Researcher: The target is the inhibitor I9 domain-containing protein from Colletotrichum.

Target sequence: MGSPSGTLRPRASSNFMGLRATGFPPSMTPQEKHLFCDRVNSATTRISSTMAASETPEGYIFVVYFHKTAAADALALLRAADIRVRGHEIQFSWH

Starting binder: QKVSVYLDKEQSKIFIEILKEALEKIKENGEDVDTVLKQVKKKVEEHGLPDELKKIIEEMEKSDDDDVIDFISALVIGGSHMEHFSNN

Here is the predicted structure of the unmutated complex.
């Protein structure tokens, strides 16, 4: 029996490594992007995994963690952090 | 040590193209993962991409091939123009 622990429904078909960040205001400045990244890093300091954040043409940010459990742990932390840019609440979900 | 990198739209496009080629070399041509990662690192430098990417590639060089392939694949899928995964 798998135990759920915060991160866990079995994920045979899901993307365990990547999160999608959405809800950004239009026309983000470089300063706003750095601030967003700082807030992500601050909220996830306990996650030791290397991470790449990739800005898409559609305007969302795709965040991939190198270690397979890190994305699930990060998702919980990022949702709890209530990250905002220019007052817009940033939503994190599985990609 | 944890490394984090942010790639803007242009940097993402360049990096995803590098990774698509790398994945083809590994999967289609059977090239050695460590050899392909060295080529990726060189291309990252040549295109002037952030130094943090070199550190990420160096971490991949120390990791199991399957974990590397999974990470590269996740970046290619998530950062590519495959619209069926982008419902916003």
């Amino acid at each position: 029996m798998g135990s759920p622990s915060g991160t866990l429904r079995p994920r045979a078909s899901s993307n365990f490594m990547g999160l999608r960040a959405t809800g950004f205001p239009p026309s983000m400045t470089p300063q706003e992007k750095h601030l967003f990244c700082d807030r992500v890093n601050s909220a996830t300091t306990r996650i030791s995994s290397t991470m790449a954040a990739s800005e898409t043409p559609e305007g969302y940010i795709f965040v991939v963690y190198f270690h397979k459990t890190a994305a699930a742990d990060a998702l919980a932390l990022l949702r709890a952090a209530d990250i905002r840019v220019r007052g817009h609440e940033i939503q994190f979900s599985w990609h | 040590q944890k490394v984090s990198v942010y790639l803007d739209k242009e940097q993402s496009k360049i990096f995803i193209e590098i990774l698509k080629e790398a994945l083809e070399k590994i999967k289609e041509n059977g090239e050695d993962v460590d050899t392909v990662l060295k080529q990726v690192k060189k291309k990252v430098e040549e295109h002037g991409l952030p130094d943090e990417l070199k550190k990420i590639i160096e971490e991949m060089e120390k990791s199991d091939d399957d974990d590397v392939i999974d990470f590269i694949s996740a970046l290619v899928i998530g950062g590519s123009h495959m619209e069926h995964f982008s419902n916003n």

Modeller: All structures and outcomes here are computed predictions, with no binding measurements behind them.

Researcher: What does leucine in place of the binder's Gly79 do?

Modeller: The mutant scores far below the starting design, which remains the incumbent. Gly79, in the fourth helix, grazes target Phe62, and with leucine no reliable binding arrangement emerges. There is probably too little room for a bulky side chain.

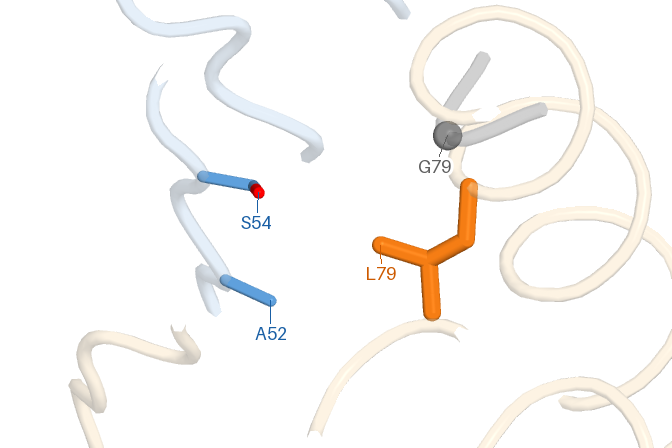
Leucine in place of binder Gly79, with the old residue gray, the new one orange, and target Ala52 and Ser54 blue. These views use one predicted model apiece and draw its polar contacts as dashes; only those that persist from model to model count as bonds in the text.

Researcher: And glutamate in place of Ser63, in a binder loop?

Modeller: It scores below the incumbent. Serine rests against target Phe66, whereas glutamate only brushes target His67. The binder shifts: its Val3 and Glu59 lose their hydrogen bonds to target Thr50, and Glu59 also leaves Phe66.

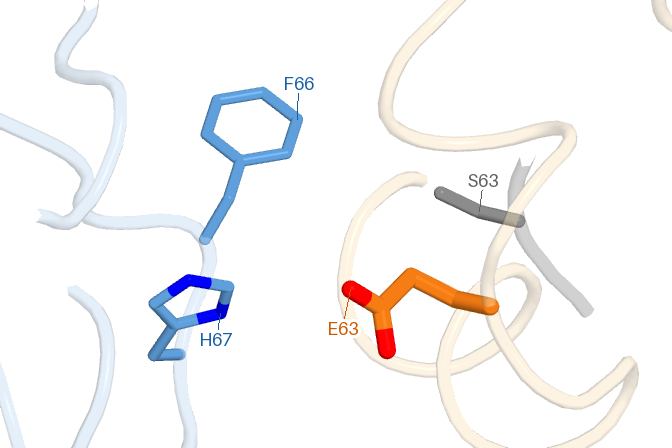
Glutamate in place of binder Ser63, with target Phe66 and His67.

Researcher: How about asparagine in place of binder Asp8, with glutamate in place of Lys9?

Modeller: The pair scores about level with the incumbent. Loop position 8 skims target Glu55 either way. In the first helix, Lys9 lies against target Glu55 and Thr56; glutamate instead meets target Pro57 and hydrogen-bonds through its backbone to Glu55. Repulsion between the glutamates may offset those gains.

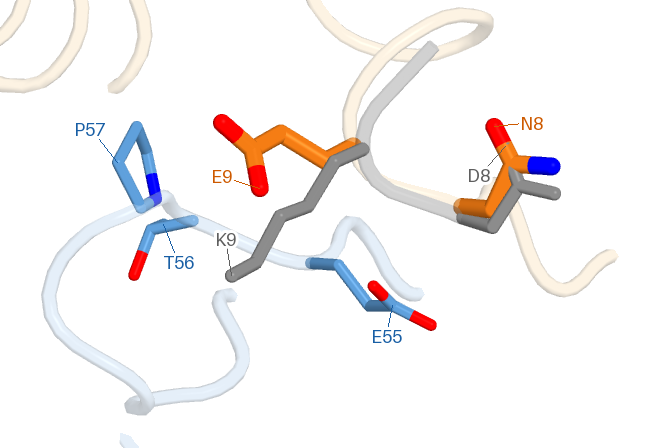
Asparagine and glutamate in place of binder Asp8 and Lys9, with target Glu55, Thr56 and Pro57.

Researcher: What about just asparagine in place of Lys9?

Modeller: Again roughly a tie, so lysine stays. Asparagine makes the backbone bond to target Glu55, touches Pro57 and hydrogen-bonds to Thr56's backbone. These contacts seem only to compensate for lysine's lost packing.

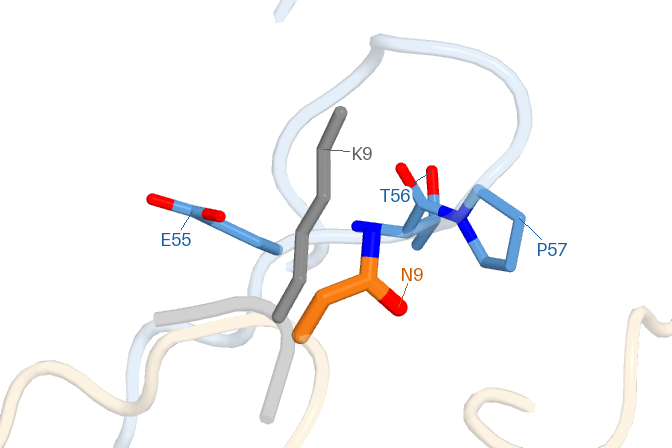
Asparagine in place of binder Lys9, with target Glu55, Thr56 and Pro57.

Researcher: Leucine in place of Asn88, at the binder's end?

Modeller: That scores about even with the incumbent and is not kept. Neither residue holds a lasting contact with the target. Elsewhere, binder Asp67 settles against target Phe66, without evident benefit.

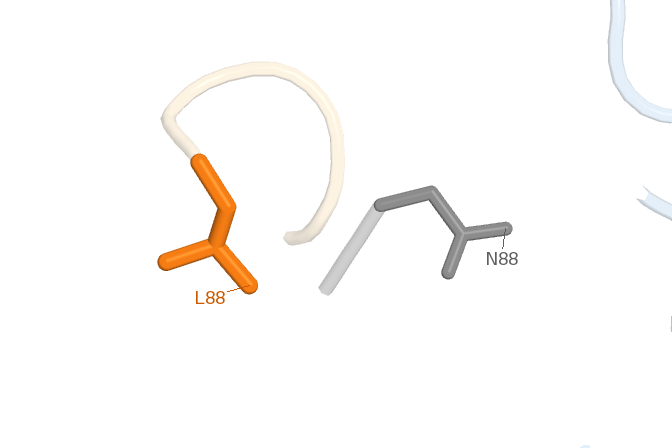
Leucine in place of binder Asn88, with the old binder overlaid on the new pose and no target residue close enough to draw.

Researcher: What happens with glutamate in place of binder Asp70?

Modeller: The mutant falls below the incumbent. This fourth-helix aspartate lightly touches target Met17 and Lys68. Glutamate reaches target Phe16 instead, while binder Val3 loses its backbone bond to target Thr50. The charge is unchanged, so the extra length is the likely problem.

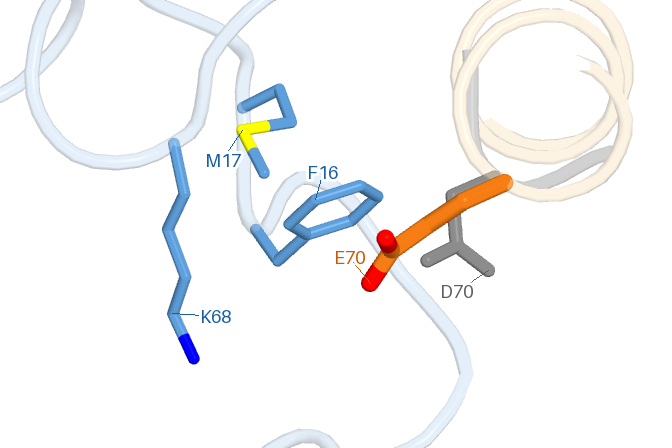
Glutamate in place of binder Asp70, with target Phe16, Met17 and Lys68.

Researcher: Serine in place of binder Lys2, together with alanine in place of Ser12?

Modeller: They score far below the incumbent, with no dependable pose. Lys2, in the opening loop, hydrogen-bonds to the backbone of target Thr44 and Ile47 and leans on Ser48. Binder Ser12, in the first helix, bonds to target Ser54 and Glu55's backbone. Losing lysine's reach or serine's hydroxyl could be responsible.

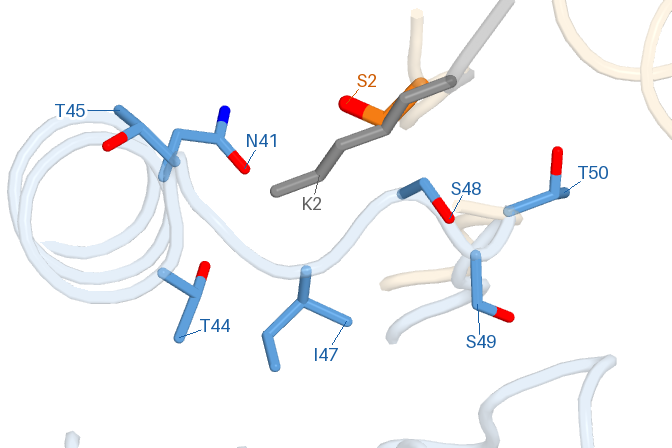
Serine in place of binder Lys2, overlaid on the earlier pose, with target residues including Thr44, Ile47 and Ser48.

Researcher: And serine in place of binder Leu7, with tyrosine in place of Leu75?

Modeller: This mutant also lands far below, and its placement is uncertain. Leu7, on the binder's strand, pairs backbone to backbone with target Ala53 and Glu55, while Leu75, in the fourth helix, sits against target Val64. Serine may support the strand poorly, or tyrosine may crowd a hydrophobic contact; their effects cannot be separated.

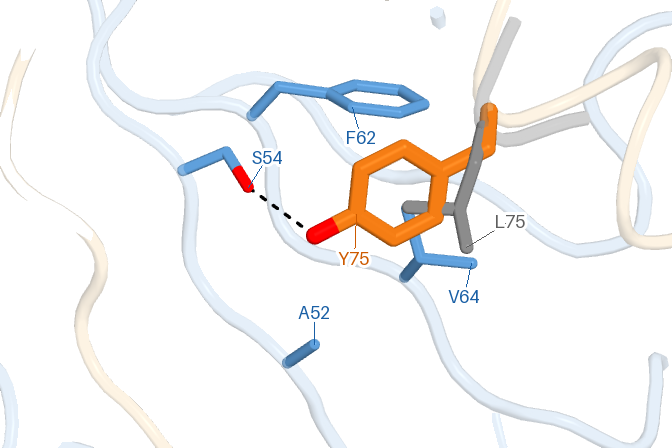
Tyrosine in place of binder Leu75, with target Ala52, Ser54, Phe62 and Val64.

Researcher: How does proline in place of binder Lys9 fare?

Modeller: It scores below the incumbent. Proline keeps lysine's packing against target Glu55 but not Thr56, although binder Met82 now meets target Thr56 and Pro57. Its rigid ring and missing backbone hydrogen may suit this spot poorly.

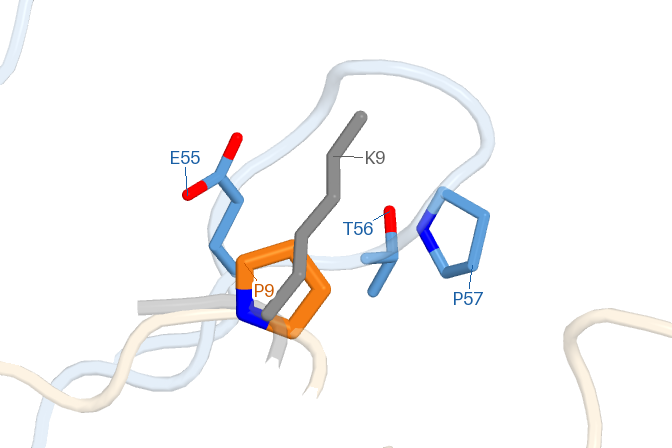
Proline in place of binder Lys9, with target Glu55, Thr56 and Pro57.

Researcher: Tryptophan in place of Ser4, on the binder's strand?

Modeller: That scores far below the incumbent. Serine hydrogen-bonds to target Asn41, and with tryptophan no convincing complex is predicted. The large ring probably sacrifices that bond and obstructs strand pairing.

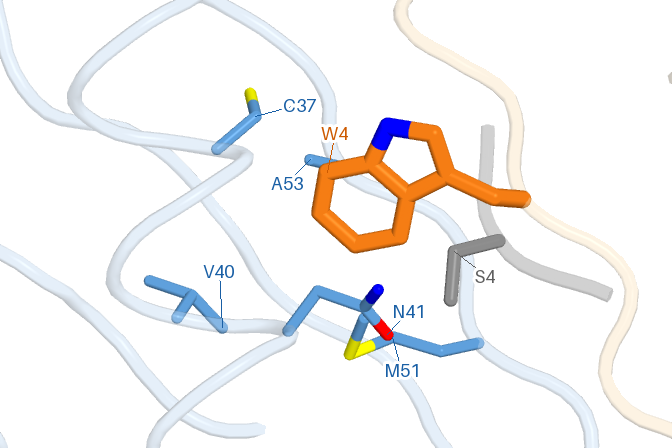
Tryptophan in place of binder Ser4, with target Cys37, Val40, Asn41, Met51 and Ala53.

Researcher: What of isoleucine in place of Val68 and alanine in place of Gly78, both in the binder's fourth helix?

Modeller: Together they come in below the incumbent. Isoleucine loses valine's faint contact with target Phe66. Alanine presses against target Phe62 and His95, which glycine only skimmed. The binder moves, losing hydrogen bonds from Val3 and Glu59 to target Thr50 and from Ser4 to target Asn41. Added bulk at either position might displace it.

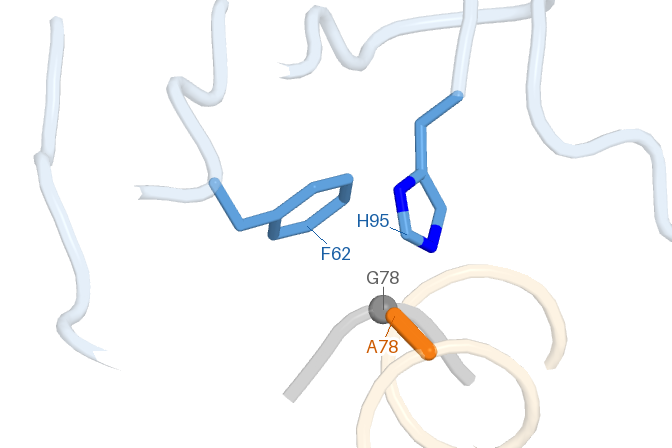
Alanine in place of binder Gly78, with target Phe62 and His95.

Researcher: Glutamate in place of binder Val5, with valine in place of Glu59?

Modeller: The result is far below the incumbent, without a trustworthy pose. Val5, in the strand, pairs with the backbone of target Met51 and Ala53 and contacts Ala52. Binder Glu59, in the third helix, bonds to target Thr50 and rests on Phe66. Burying a charge at position 5 or removing the polar group at 59 could each be costly.

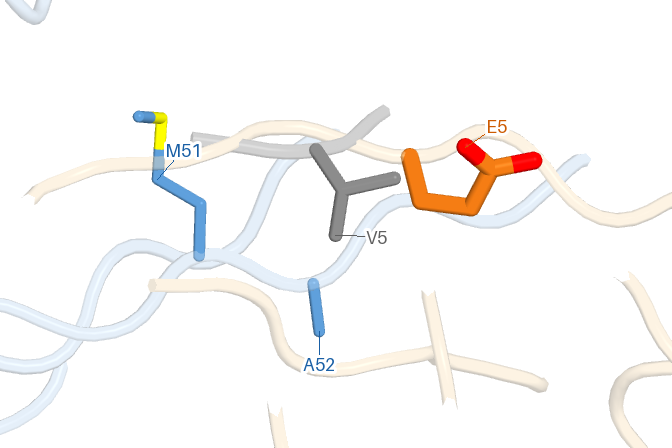
Glutamate in place of binder Val5, with target Met51 and Ala52.

Researcher: And lysine in place of binder Leu7, with leucine in place of Lys9?

Modeller: This pair scores far below the incumbent too, and cannot be placed reliably. Originally, Leu7 pairs with the backbone of target Ala53 and Glu55, and Lys9 lies along target Glu55 and Thr56. A charge at position 7 may unsettle the strand, but this mutant alone cannot assign the blame.

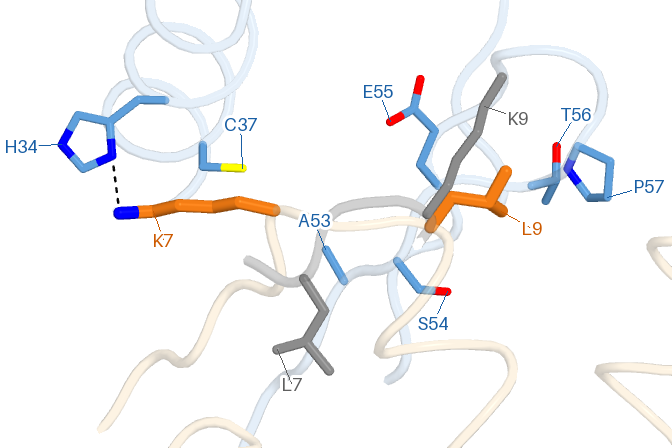
Lysine and leucine in place of binder Leu7 and Lys9, with target residues including Ala53, Glu55 and Thr56.

Researcher: Glutamine in place of binder Asn88?

Modeller: It scores on a par with the incumbent and is not adopted. The terminal residue still has no stable target partner, and binder Asp67 again gains contact with target Phe66 to little effect.

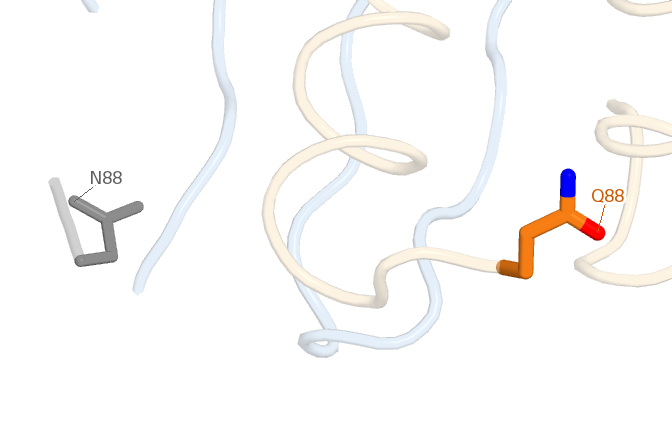
Glutamine in place of binder Asn88, with the old binder overlaid on the new pose and no target residue near enough to show.

Researcher: What about threonine in place of binder Ser63, plus leucine in place of Asp67?

Modeller: The mutant scores below the incumbent. Threonine preserves serine's packing against target Phe66. In the fourth helix, Asp67 brushes target Phe66 and Lys68, whereas leucine brushes target Met17, Phe66 and His67. Losing a negative charge near Lys68 may matter, but these small contact changes don't settle the cause.

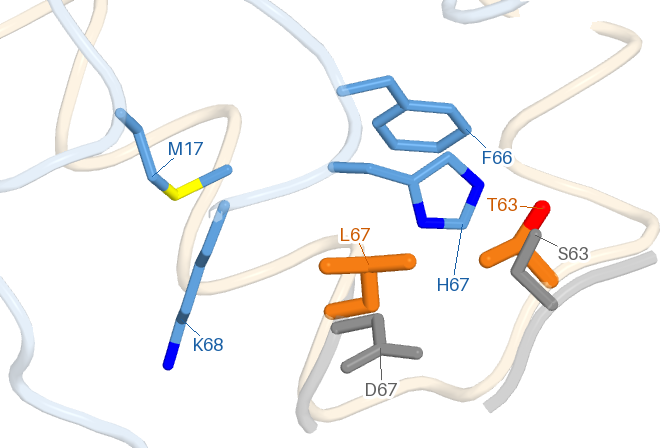
Threonine and leucine in place of binder Ser63 and Asp67, with target Met17, Phe66, His67 and Lys68.

Researcher: And leucine in place of binder Lys9 by itself?

Modeller: It scores above the starting design and becomes the incumbent. Leucine retains lysine's packing against target Glu55 and Thr56, adding Pro57 and a backbone bond to Glu55. Glutamate and asparagine made those additions too, so leucine's advantage plausibly comes from covering the whole stretch. This also points to lysine at position 7 as the liability in the earlier pair.

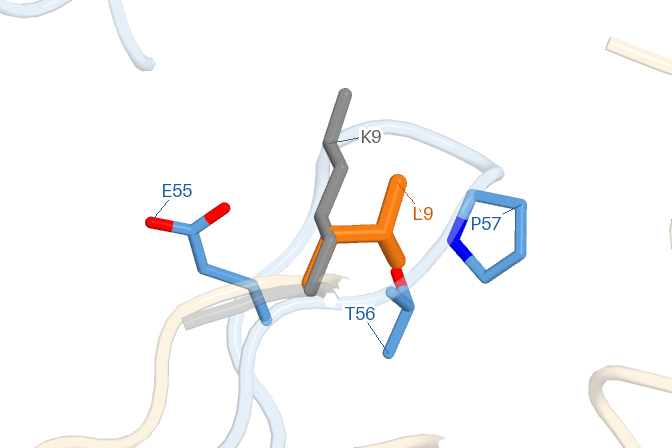
Leucine in place of binder Lys9, with target Glu55, Thr56 and Pro57.

Researcher: On that binder, what about leucine in place of Lys27 and glutamate in place of Ser73?

Modeller: The pair scores above the incumbent, and both are kept. Position 27, in the first helix, has no persistent target contact before or after. Ser73, in the fourth, grazes target Ser14, whereas glutamate lies against target Pro10 and Arg11 and bonds to Arg11's backbone. Binder Leu23 now meets target Leu8, binder Ile69 meets Arg11, and binder Asp70 forms a salt bridge with that arginine. The contacts suggest Glu73 helps engage this target loop, though neither substitution is tested alone.

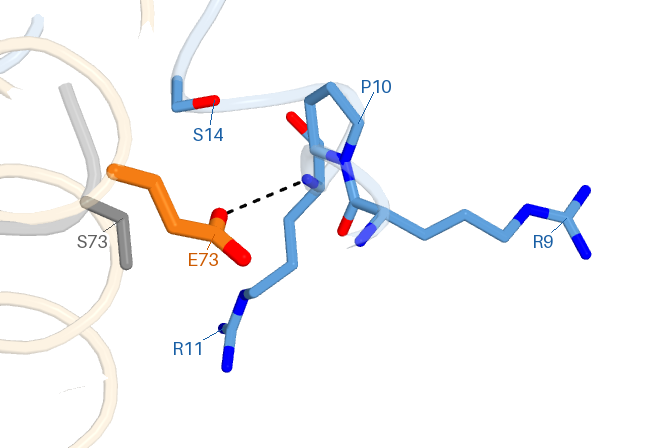
Glutamate in place of binder Ser73, with target Arg9, Pro10, Arg11 and Ser14.

Researcher: Which design is best overall?

Modeller: The one carrying Leu9, Leu27 and Glu73. It scores far above the start, with a confidently predicted interface.

Final binder: QKVSVYLDLEQSKIFIEILKEALEKILENGEDVDTVLKQVKKKVEEHGLPDELKKIIEEMEKSDDDDVIDFIEALVIGGSHMEHFSNN

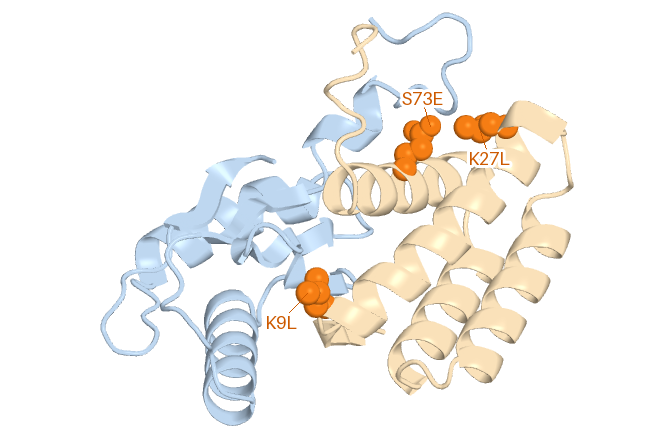
The final complex, with the target pale blue, the binder pale orange, and the substituted Leu9, Leu27 and Glu73 side chains as orange spheres.

Researcher: What does this target want from a binder?

Modeller: The predictions favor a strand whose hydrophobic Val3, Val5 and Leu7 pair with the target backbone from Met51 to Glu55. Binder Tyr6 adds aromatic packing, Lys2 and Ser12 supply flanking hydrogen bonds, and leucine at position 9 covers target Glu55 through Pro57.

On the binder's helices, they favor hydrophobic Phe71, Ala74 and Leu75 against the target patch around Met17 and Val64, with Glu59 bonding to target Thr50. Acidic binder residues Asp66, Asp67 and Asp70 complement target Arg11 and Lys68, while binder Glu73 holds the loop at target Pro10 and Arg11.

They disfavor bulk at binder positions 4 and 79, lysine at 7, proline at 9, and glutamate at 63 or 70. Substitutions that disturb the hydrogen bonds to target Thr50 are also best avoided, even when they add packing elsewhere.